The starting design was a 114-residue nanobody set against a Netrin-G2-like protein from Boreoeutheria, with all of its CDR loops and part of its framework touching the target. Structures and binding effects described here were computed predictions, not measurements.

Target sequence: MPIEEFQDCECYGHSNRCSYIDFLNVVTCVSCKHNTRGQHCQHCRLGYYRNGSAELDDENVCIECNCNQIGSVHDRCNETGFCECREGAAGPKCDDCLPTHYWRQGCYRE

Starting nanobody: QVQLVESGGGLVQAGGSLRLSCAASGSTFILDFMGWYRQAPGKQRELVAAIADDGKLNYADSVKGRFTLSRDNAKNTVYLQMNSLKPEDTAVYYCNVFEDGSYWGQGTQVTVSS

A model of the two together, with the target as the first chain:
Amino acid sequence: MPIEEFQDCECYGHSNRCSYIDFLNVVTCVSCKHNTRGQHCQHCRLGYYRNGSAELDDENVCIECNCNQIGSVHDRCNETGFCECREGAAGPKCDDCLPTHYWRQGCYRE
Amino acid sequence: QVQLVESGGGLVQAGGSLRLSCAASGSTFILDFMGWYRQAPGKQRELVAAIADDGKLNYADSVKGRFTLSRDNAKNTVYLQMNSLKPEDTAVYYCNVFEDGSYWGQGTQVTVSS
Repeated sequence: MPIEEFQDCECYGHSNRCSYIDFLNVVTCVSCKHNTRGQHCQHCRLGYYRNGSAELDDENVCIECNCNQIGSVHDRCNETGFCECREGAAGPKCDDCLPTHYWRQGCYRE
Repeated sequence: QVQLVESGGGLVQAGGSLRLSCAASGSTFILDFMGWYRQAPGKQRELVAAIADDGKLNYADSVKGRFTLSRDNAKNTVYLQMNSLKPEDTAVYYCNVFEDGSYWGQGTQVTVSS
């Protein structure tokens, strides 16, 4: 089935280029900017989350998670910007400790 | 740039199972479109399984029900679980990622003996 090459890609202003992916028979945006990804640059790259105050076409649509390297399990956060904390760590970026713990290259129980 | 390393191939008897892994590295990276291809001697490379940016899966008819593709975003790794293997599954299996172009791994040999 021939597929027409698209020159006016629907990428919410985060790209003006698209390409055809044969094995899925879809057209996808390429070179997504502003830390976006996906077929229409509609998702944030890993390590970023959606700015709830921004429209999809805003260059600031994706905000960096900035998870604490020591307190966080990884550098990714949920859709509201909360990182996944290691045992004893606390806070949205896991840079604090639970009340029963103290910080010394990580959170340790008293 | 995306760098891909496949592993998990080997020799297995018909009816057996193997799990292939494809680890992506280079930088913190999002894998929107990934696929597994295979190539048997003297044949063209063919699609086996693929996953889209929204998580939708696509399998070749010849492997539906036997192969399962999954992704672990924390490890930037894609897995292909191959069950009920048949001699016709013998091939070099390649991981493919699409991100501003197509990237291929080096391939891992799967040999299914009768």

Both chains were numbered sequentially, without an antibody numbering scheme. The binder's F33, in CDR1, lay against target I21, F23, L24, T28 and Q39, while its Y37, L47 and A50 gathered around target F23. Acidic binder residues supplied polar contacts: D32 paired with target R37, E99 paired with target R45, and D53 and D100 hydrogen-bonded to target Q39 and S31, respectively. Each step mutated the binder and compared it with the best design so far, called the reference.

The first step, A50Q+D53E, was computed to be negative for binding relative to the starting design. Both mutations lengthened CDR2 side chains, one beside target F23 and the other at the backbone of target Q39. The variant had no reliable modelled placement, so the loss could not be traced to either.

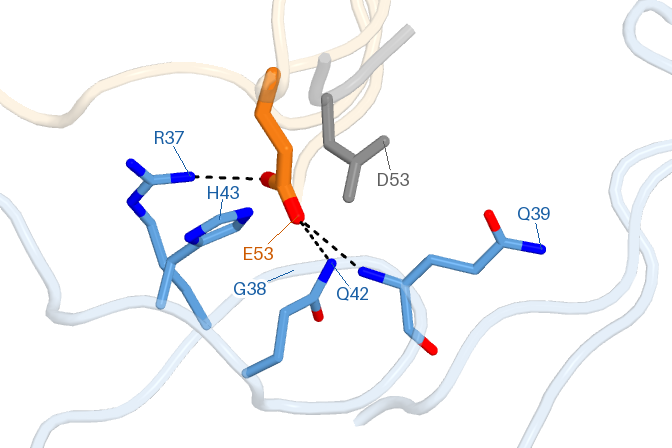
D53E is shown near target G38, Q39 and Q42, with the old side chain gray, the new one orange and target residues blue. These views use one predicted model apiece and draw its polar contacts as dashes; a bond that most other predictions lack is treated as absent in the text.

After E99D+D100G, the binder was predicted to hold the target more loosely than the reference did. In CDR3, the acid paired with target R45 was shortened, and the side chain touching target V30 and S31 was removed. Either might have cost an anchor, but the new arrangement was uncertain.

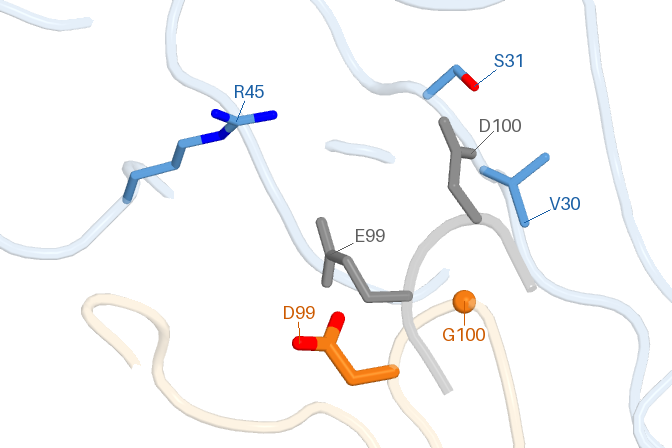
D100G and E99D are shown with target V30, S31 and R45.

The F33Y+D100F variant underperformed the reference in predicted binding. Tyrosine added a hydroxyl to a ring in largely nonpolar surroundings, and phenylalanine could not make the side-chain hydrogen bond that D100 had made to target S31. Both were plausible costs, though no dependable structure emerged to distinguish them.

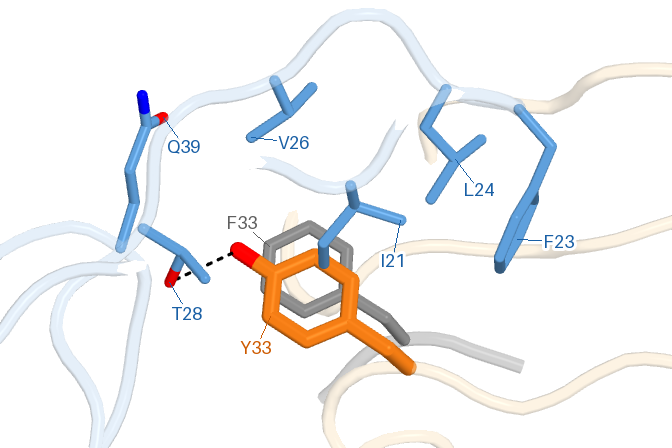
F33Y is shown with target I21, F23, L24 and T28.

With D53E+F98S, the nanobody was predicted to be a better binder than the reference. The longer E53 kept the hydrogen bond to the target's Q39 backbone and reached target Q42 and H43, both able to donate hydrogen bonds to a carboxylate. S98 gave up the phenyl ring's contacts with target I21, T28 and V30. The binder also shifted, bringing its A52 and K56 onto target V26 and its N58 onto target F23, while its Y37 left that ring. The gain could not be assigned to one mutation, and both entered the reference.

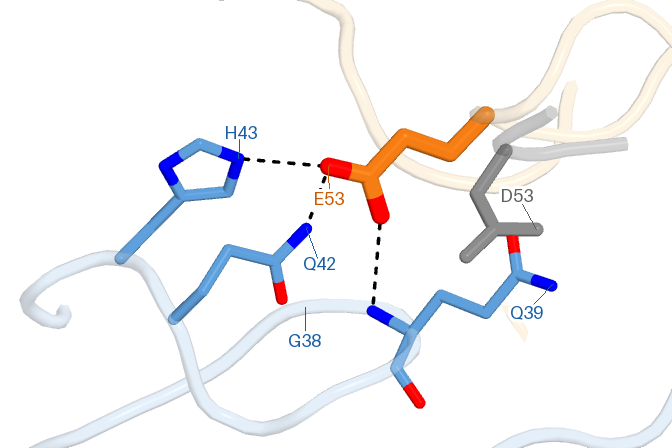
D53E is shown with target Q39, Q42 and H43, the old binder superimposed on the new pose.

Computed against this new reference, T28L+L31Y was flat for binding. In CDR1, the binder's T28 had only grazed target C77, and L31 had no consistent partner. Neither larger replacement found a lasting contact, and the reference was unchanged.

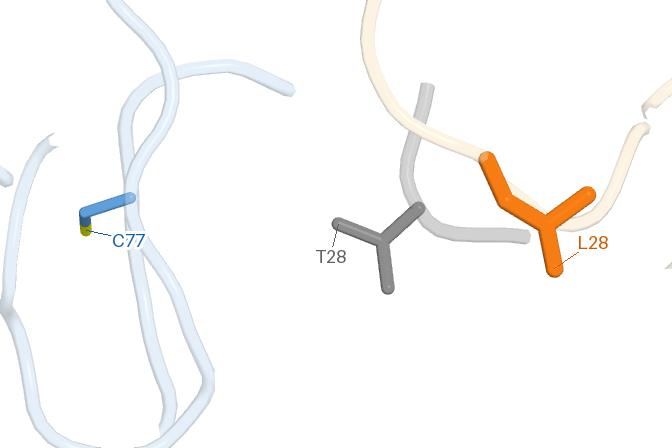
The binder's T28L is shown with target C77.

After A50Q+E99D, the modelled hold on the target was far looser than that of the reference. A50 now sat against target F23 and L24, where a larger, polar glutamine may have been hard to accommodate. E99 had been only skimming target T28, C29 and G38. With no trustworthy placement for the variant, the cause remained open.

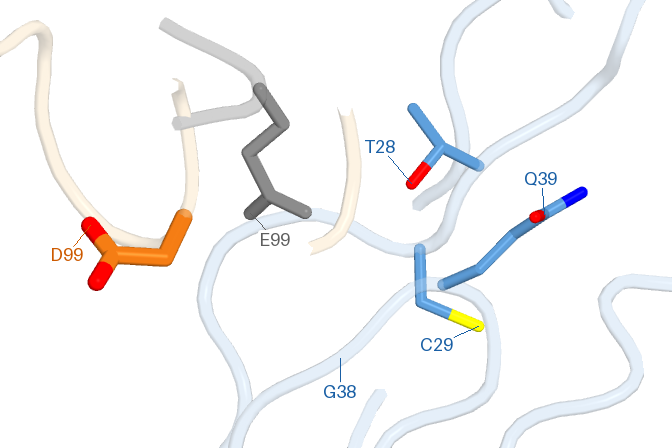
E99D is shown with target T28, C29 and G38, the variant superimposed on the earlier design's pose.

In predicted binding, the D32T+E99D variant outperformed the reference. The salt bridge to target R37 changed hands: neutral T32 gave it up and settled against target G38 and Q39, while D99 took it over from CDR3. The backbone of binder I30 also gained a hydrogen bond to R37, although E53 lost its bond to the Q39 backbone. E99D had appeared only in losing variants while D32 was present, suggesting that this arginine was best served by a single nearby aspartate. Both mutations were carried forward.

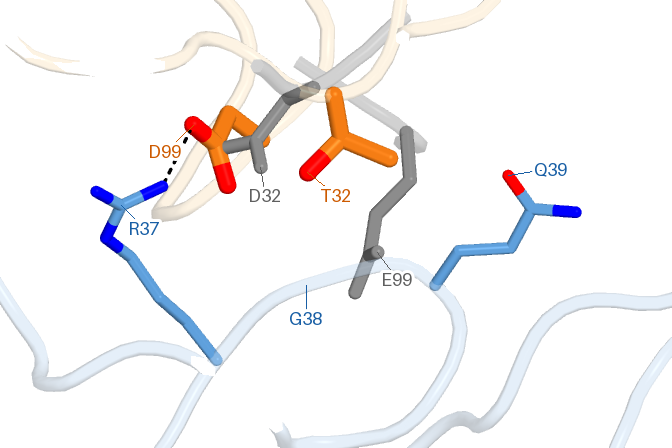
E99D and D32T are shown with target R37, G38 and Q39, the old binder superimposed on the new pose.

The A50Q+S98F+S102N variant was predicted to be a far worse binder than the reference. It again put glutamine beside target F23 and L24, and it replaced CDR3 serines that had no regular contacts, restoring the ring at position 98. Crowding was possible, but the complex was too uncertain to show it.

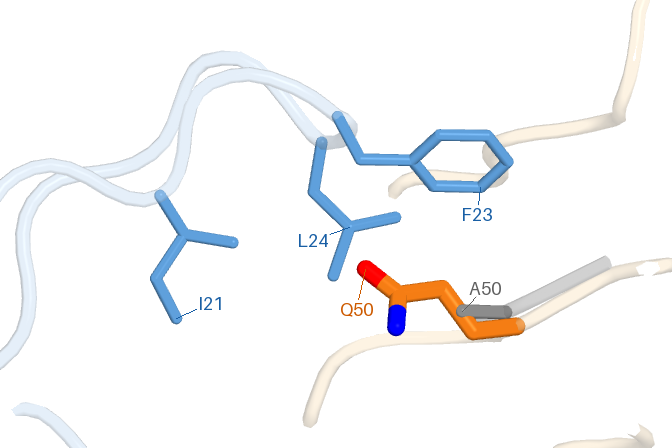
A50Q is shown with target I21, F23 and L24, the variant superimposed on the earlier design's pose.

The computed effect of F33I+A50Q+S98F was positive for binding. F33 had been covering target I21, L24, V26 and T28; the smaller, still hydrophobic I33 kept I21 and T28 and added Q39. Q50 lay against target F23 and L24, and F98 returned to target T28. The binder's V2 also met target L46, and D99 gained a hydrogen bond to the target's G38 backbone.

Every earlier variant with Q50 had kept F33, so trimming position 33 may have made room for its neighbours. That remained an inference, since this variant also lacked the previous step's S102N. All three mutations joined the reference.

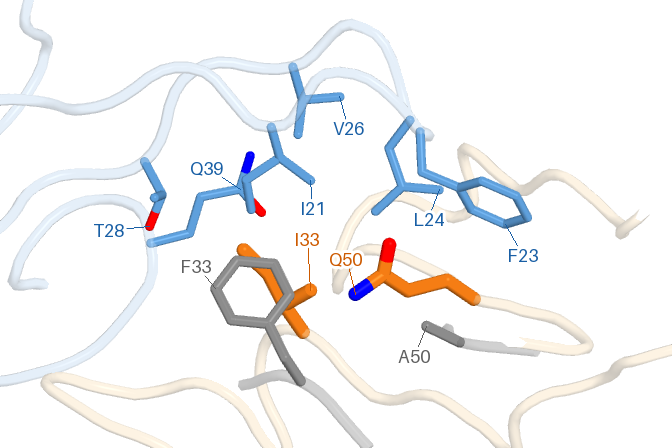
F33I and A50Q are shown with target I21, F23, L24, T28 and Q39.

After I33W+K56T+N58Y, the binder was expected to grip the target far more loosely than the reference did. Tryptophan put a bulky ring where isoleucine had fitted against target I21, T28 and Q39. In CDR2, threonine shortened the side chain lying on target V26, and tyrosine replaced the asparagine bonded to the target's F23 backbone. No credible placement was obtained to separate these effects.

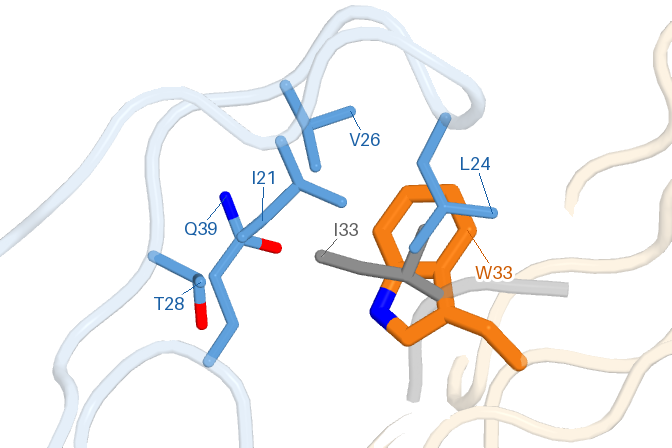
I33W is shown with target I21, T28 and Q39.

The M34V+L57T variant surpassed the reference in modelled binding. Position 34, in CDR1, had no persistent target contact before or after, and position 57, in CDR2, only brushed target L24 in both forms. The visible change was at binder E53, which now rested against target Q39 and hydrogen-bonded with it again. The β-branched replacements may have adjusted the loops, but their own contacts did not explain the gain. Both were kept.

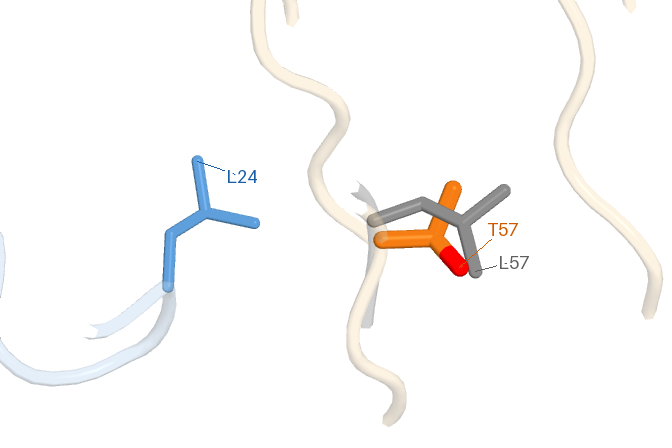
L57T is shown with target L24.

With F29I+I33S+K56L, the nanobody was computed to be a far worse binder than the reference. In CDR1, the F29 ring had lain against target R37 and L46, and serine offered little to replace the nonpolar bulk of I33. Leucine could not reproduce the hydrogen bonds from the K56 amine to the backbone of target L24 and N25. Any of these might have mattered, as the variant's position was unresolved.

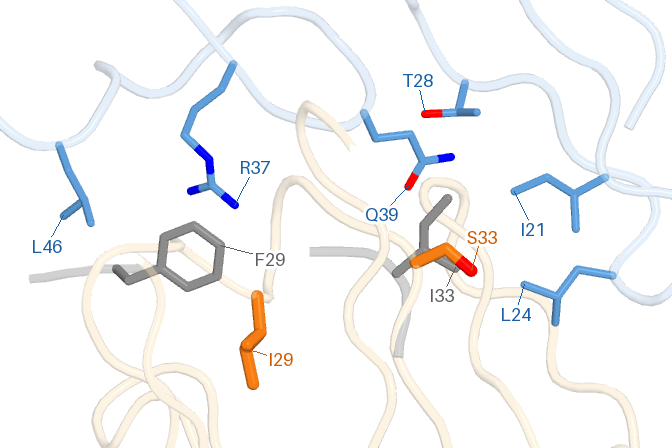
I33S and F29I are shown with target I21, T28, R37 and L46, the variant superimposed on the earlier design's pose.

Computed against the reference, I33S+N58Y was strongly negative for binding. S33 lost target I21, T28 and Q39 and merely grazed L24. Y58 still touched target F23 but lacked asparagine's hydrogen bond to its backbone. The binder's F98 and D100 also came away from target T28 and V30. New contacts elsewhere, including a salt bridge from D100 to target R45, apparently did not compensate.

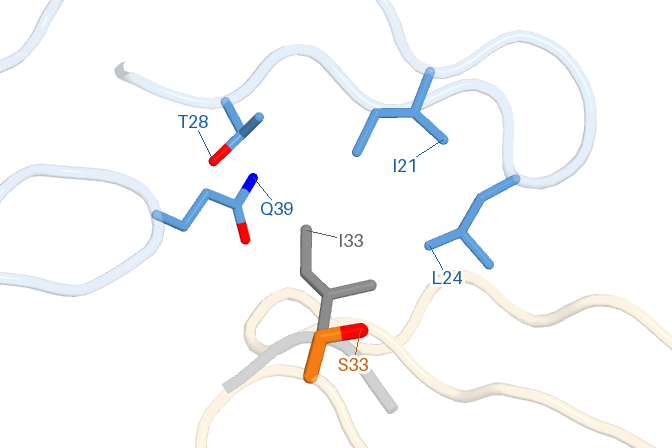
I33S is shown with target I21, L24, T28 and Q39.

After I51V+D99G, the predicted hold was looser than that of the reference. Position 51, in CDR2, stayed in marginal contact with target L24. Glycine at 99, however, gave up the salt bridge to target R37 and the hydrogen bond to the G38 backbone, and binder F29 slipped off target R37 and L46. Loss of the aspartate was therefore the likelier cause, though it was not tested alone.

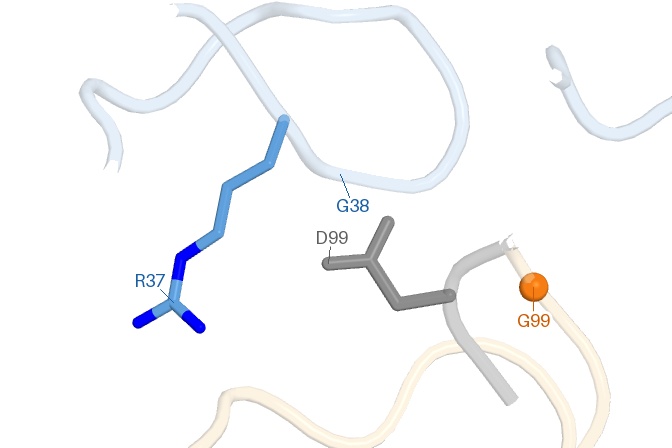
D99G is shown with target R37 and G38.

The T32Q+Y59V variant fell short of the reference in predicted binding. The longer Q32 made firmer contact with target G38 than threonine had, and position 59, in CDR2, remained at the fringe of target F23. Yet binder F29 lost target L46, I33 lost target Q39, and K56 lost its bond to the target's N25 backbone. A firmer local contact seemed to come at the expense of the wider fit.

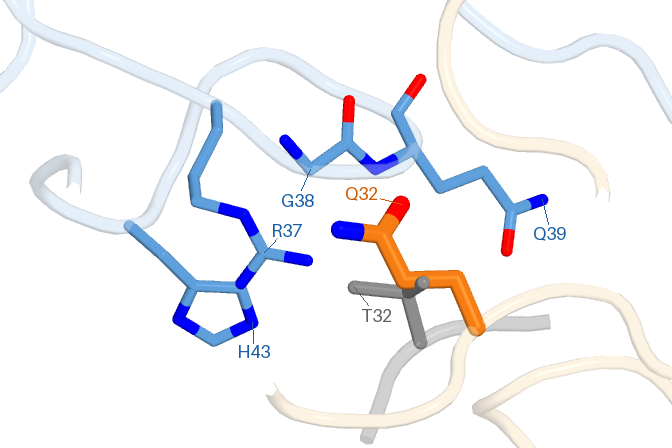
T32Q is shown with target R37, G38, Q39 and H43.

The I33S+Y59F variant was predicted to be a worse binder than the reference. Removing the hydroxyl at position 59 left its faint contact with target F23 unchanged. S33 again abandoned target I21 and T28, and binder F98 and D100 again lost target T28 and V30. The repeated pattern suggested that I33 helped seat CDR3. The steeper decline with I33S+N58Y hinted that N58 made a contribution of its own.

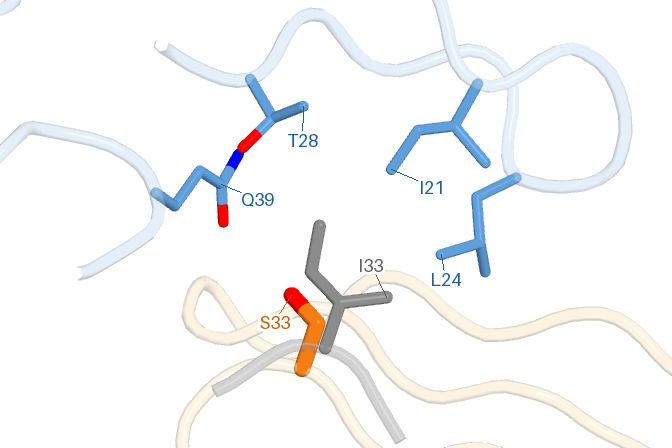
I33S is shown with target I21, L24, T28 and Q39.

The best design overall was thus the reference established by M34V+L57T. It carried D32T+F33I+M34V+A50Q+D53E+L57T+E99D, with F98 restored. Its predicted binding was far better than that of the starting design, although the modelled interface was only moderately certain.

Final nanobody: QVQLVESGGGLVQAGGSLRLSCAASGSTFILTIVGWYRQAPGKQRELVAQIAEDGKTNYADSVKGRFTLSRDNAKNTVYLQMNSLKPEDTAVYYCNVFDDGSYWGQGTQVTVSS

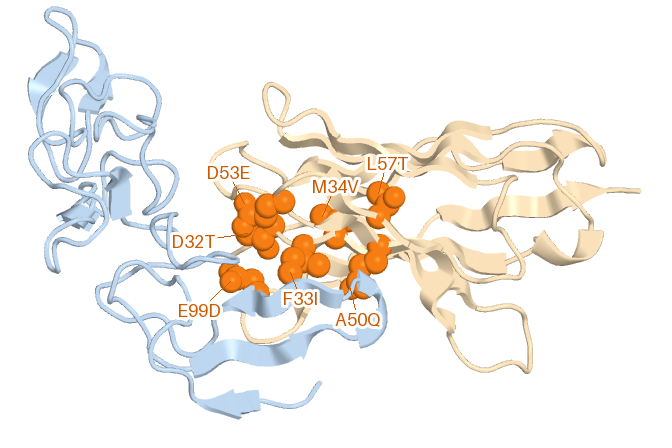
The final complex is shown with the target pale blue, the binder pale orange and side chains that differ from the start as orange spheres.

Against this target, the predictions favored a medium-sized hydrophobic side chain at binder position 33, covering target I21 and T28 together with F98. Binder L47 and Q50 lay against target F23, with glutamine succeeding only alongside I33. Around this core, they favored N58 and K56 as hydrogen-bond donors to the target backbone from F23 to N25, and a glutamate at 53 long enough to reach target Q42 and H43. Target R37 was best met by D99 and the F29 ring, with a small, neutral residue at 32, while D100 held target V30 and S31. Because mutations came in groups, these preferences were inferred from combinations. The predictions argued against serine or tryptophan at 33, tyrosine at 58, glycine at 99, and trading established contacts for new ones at the rim.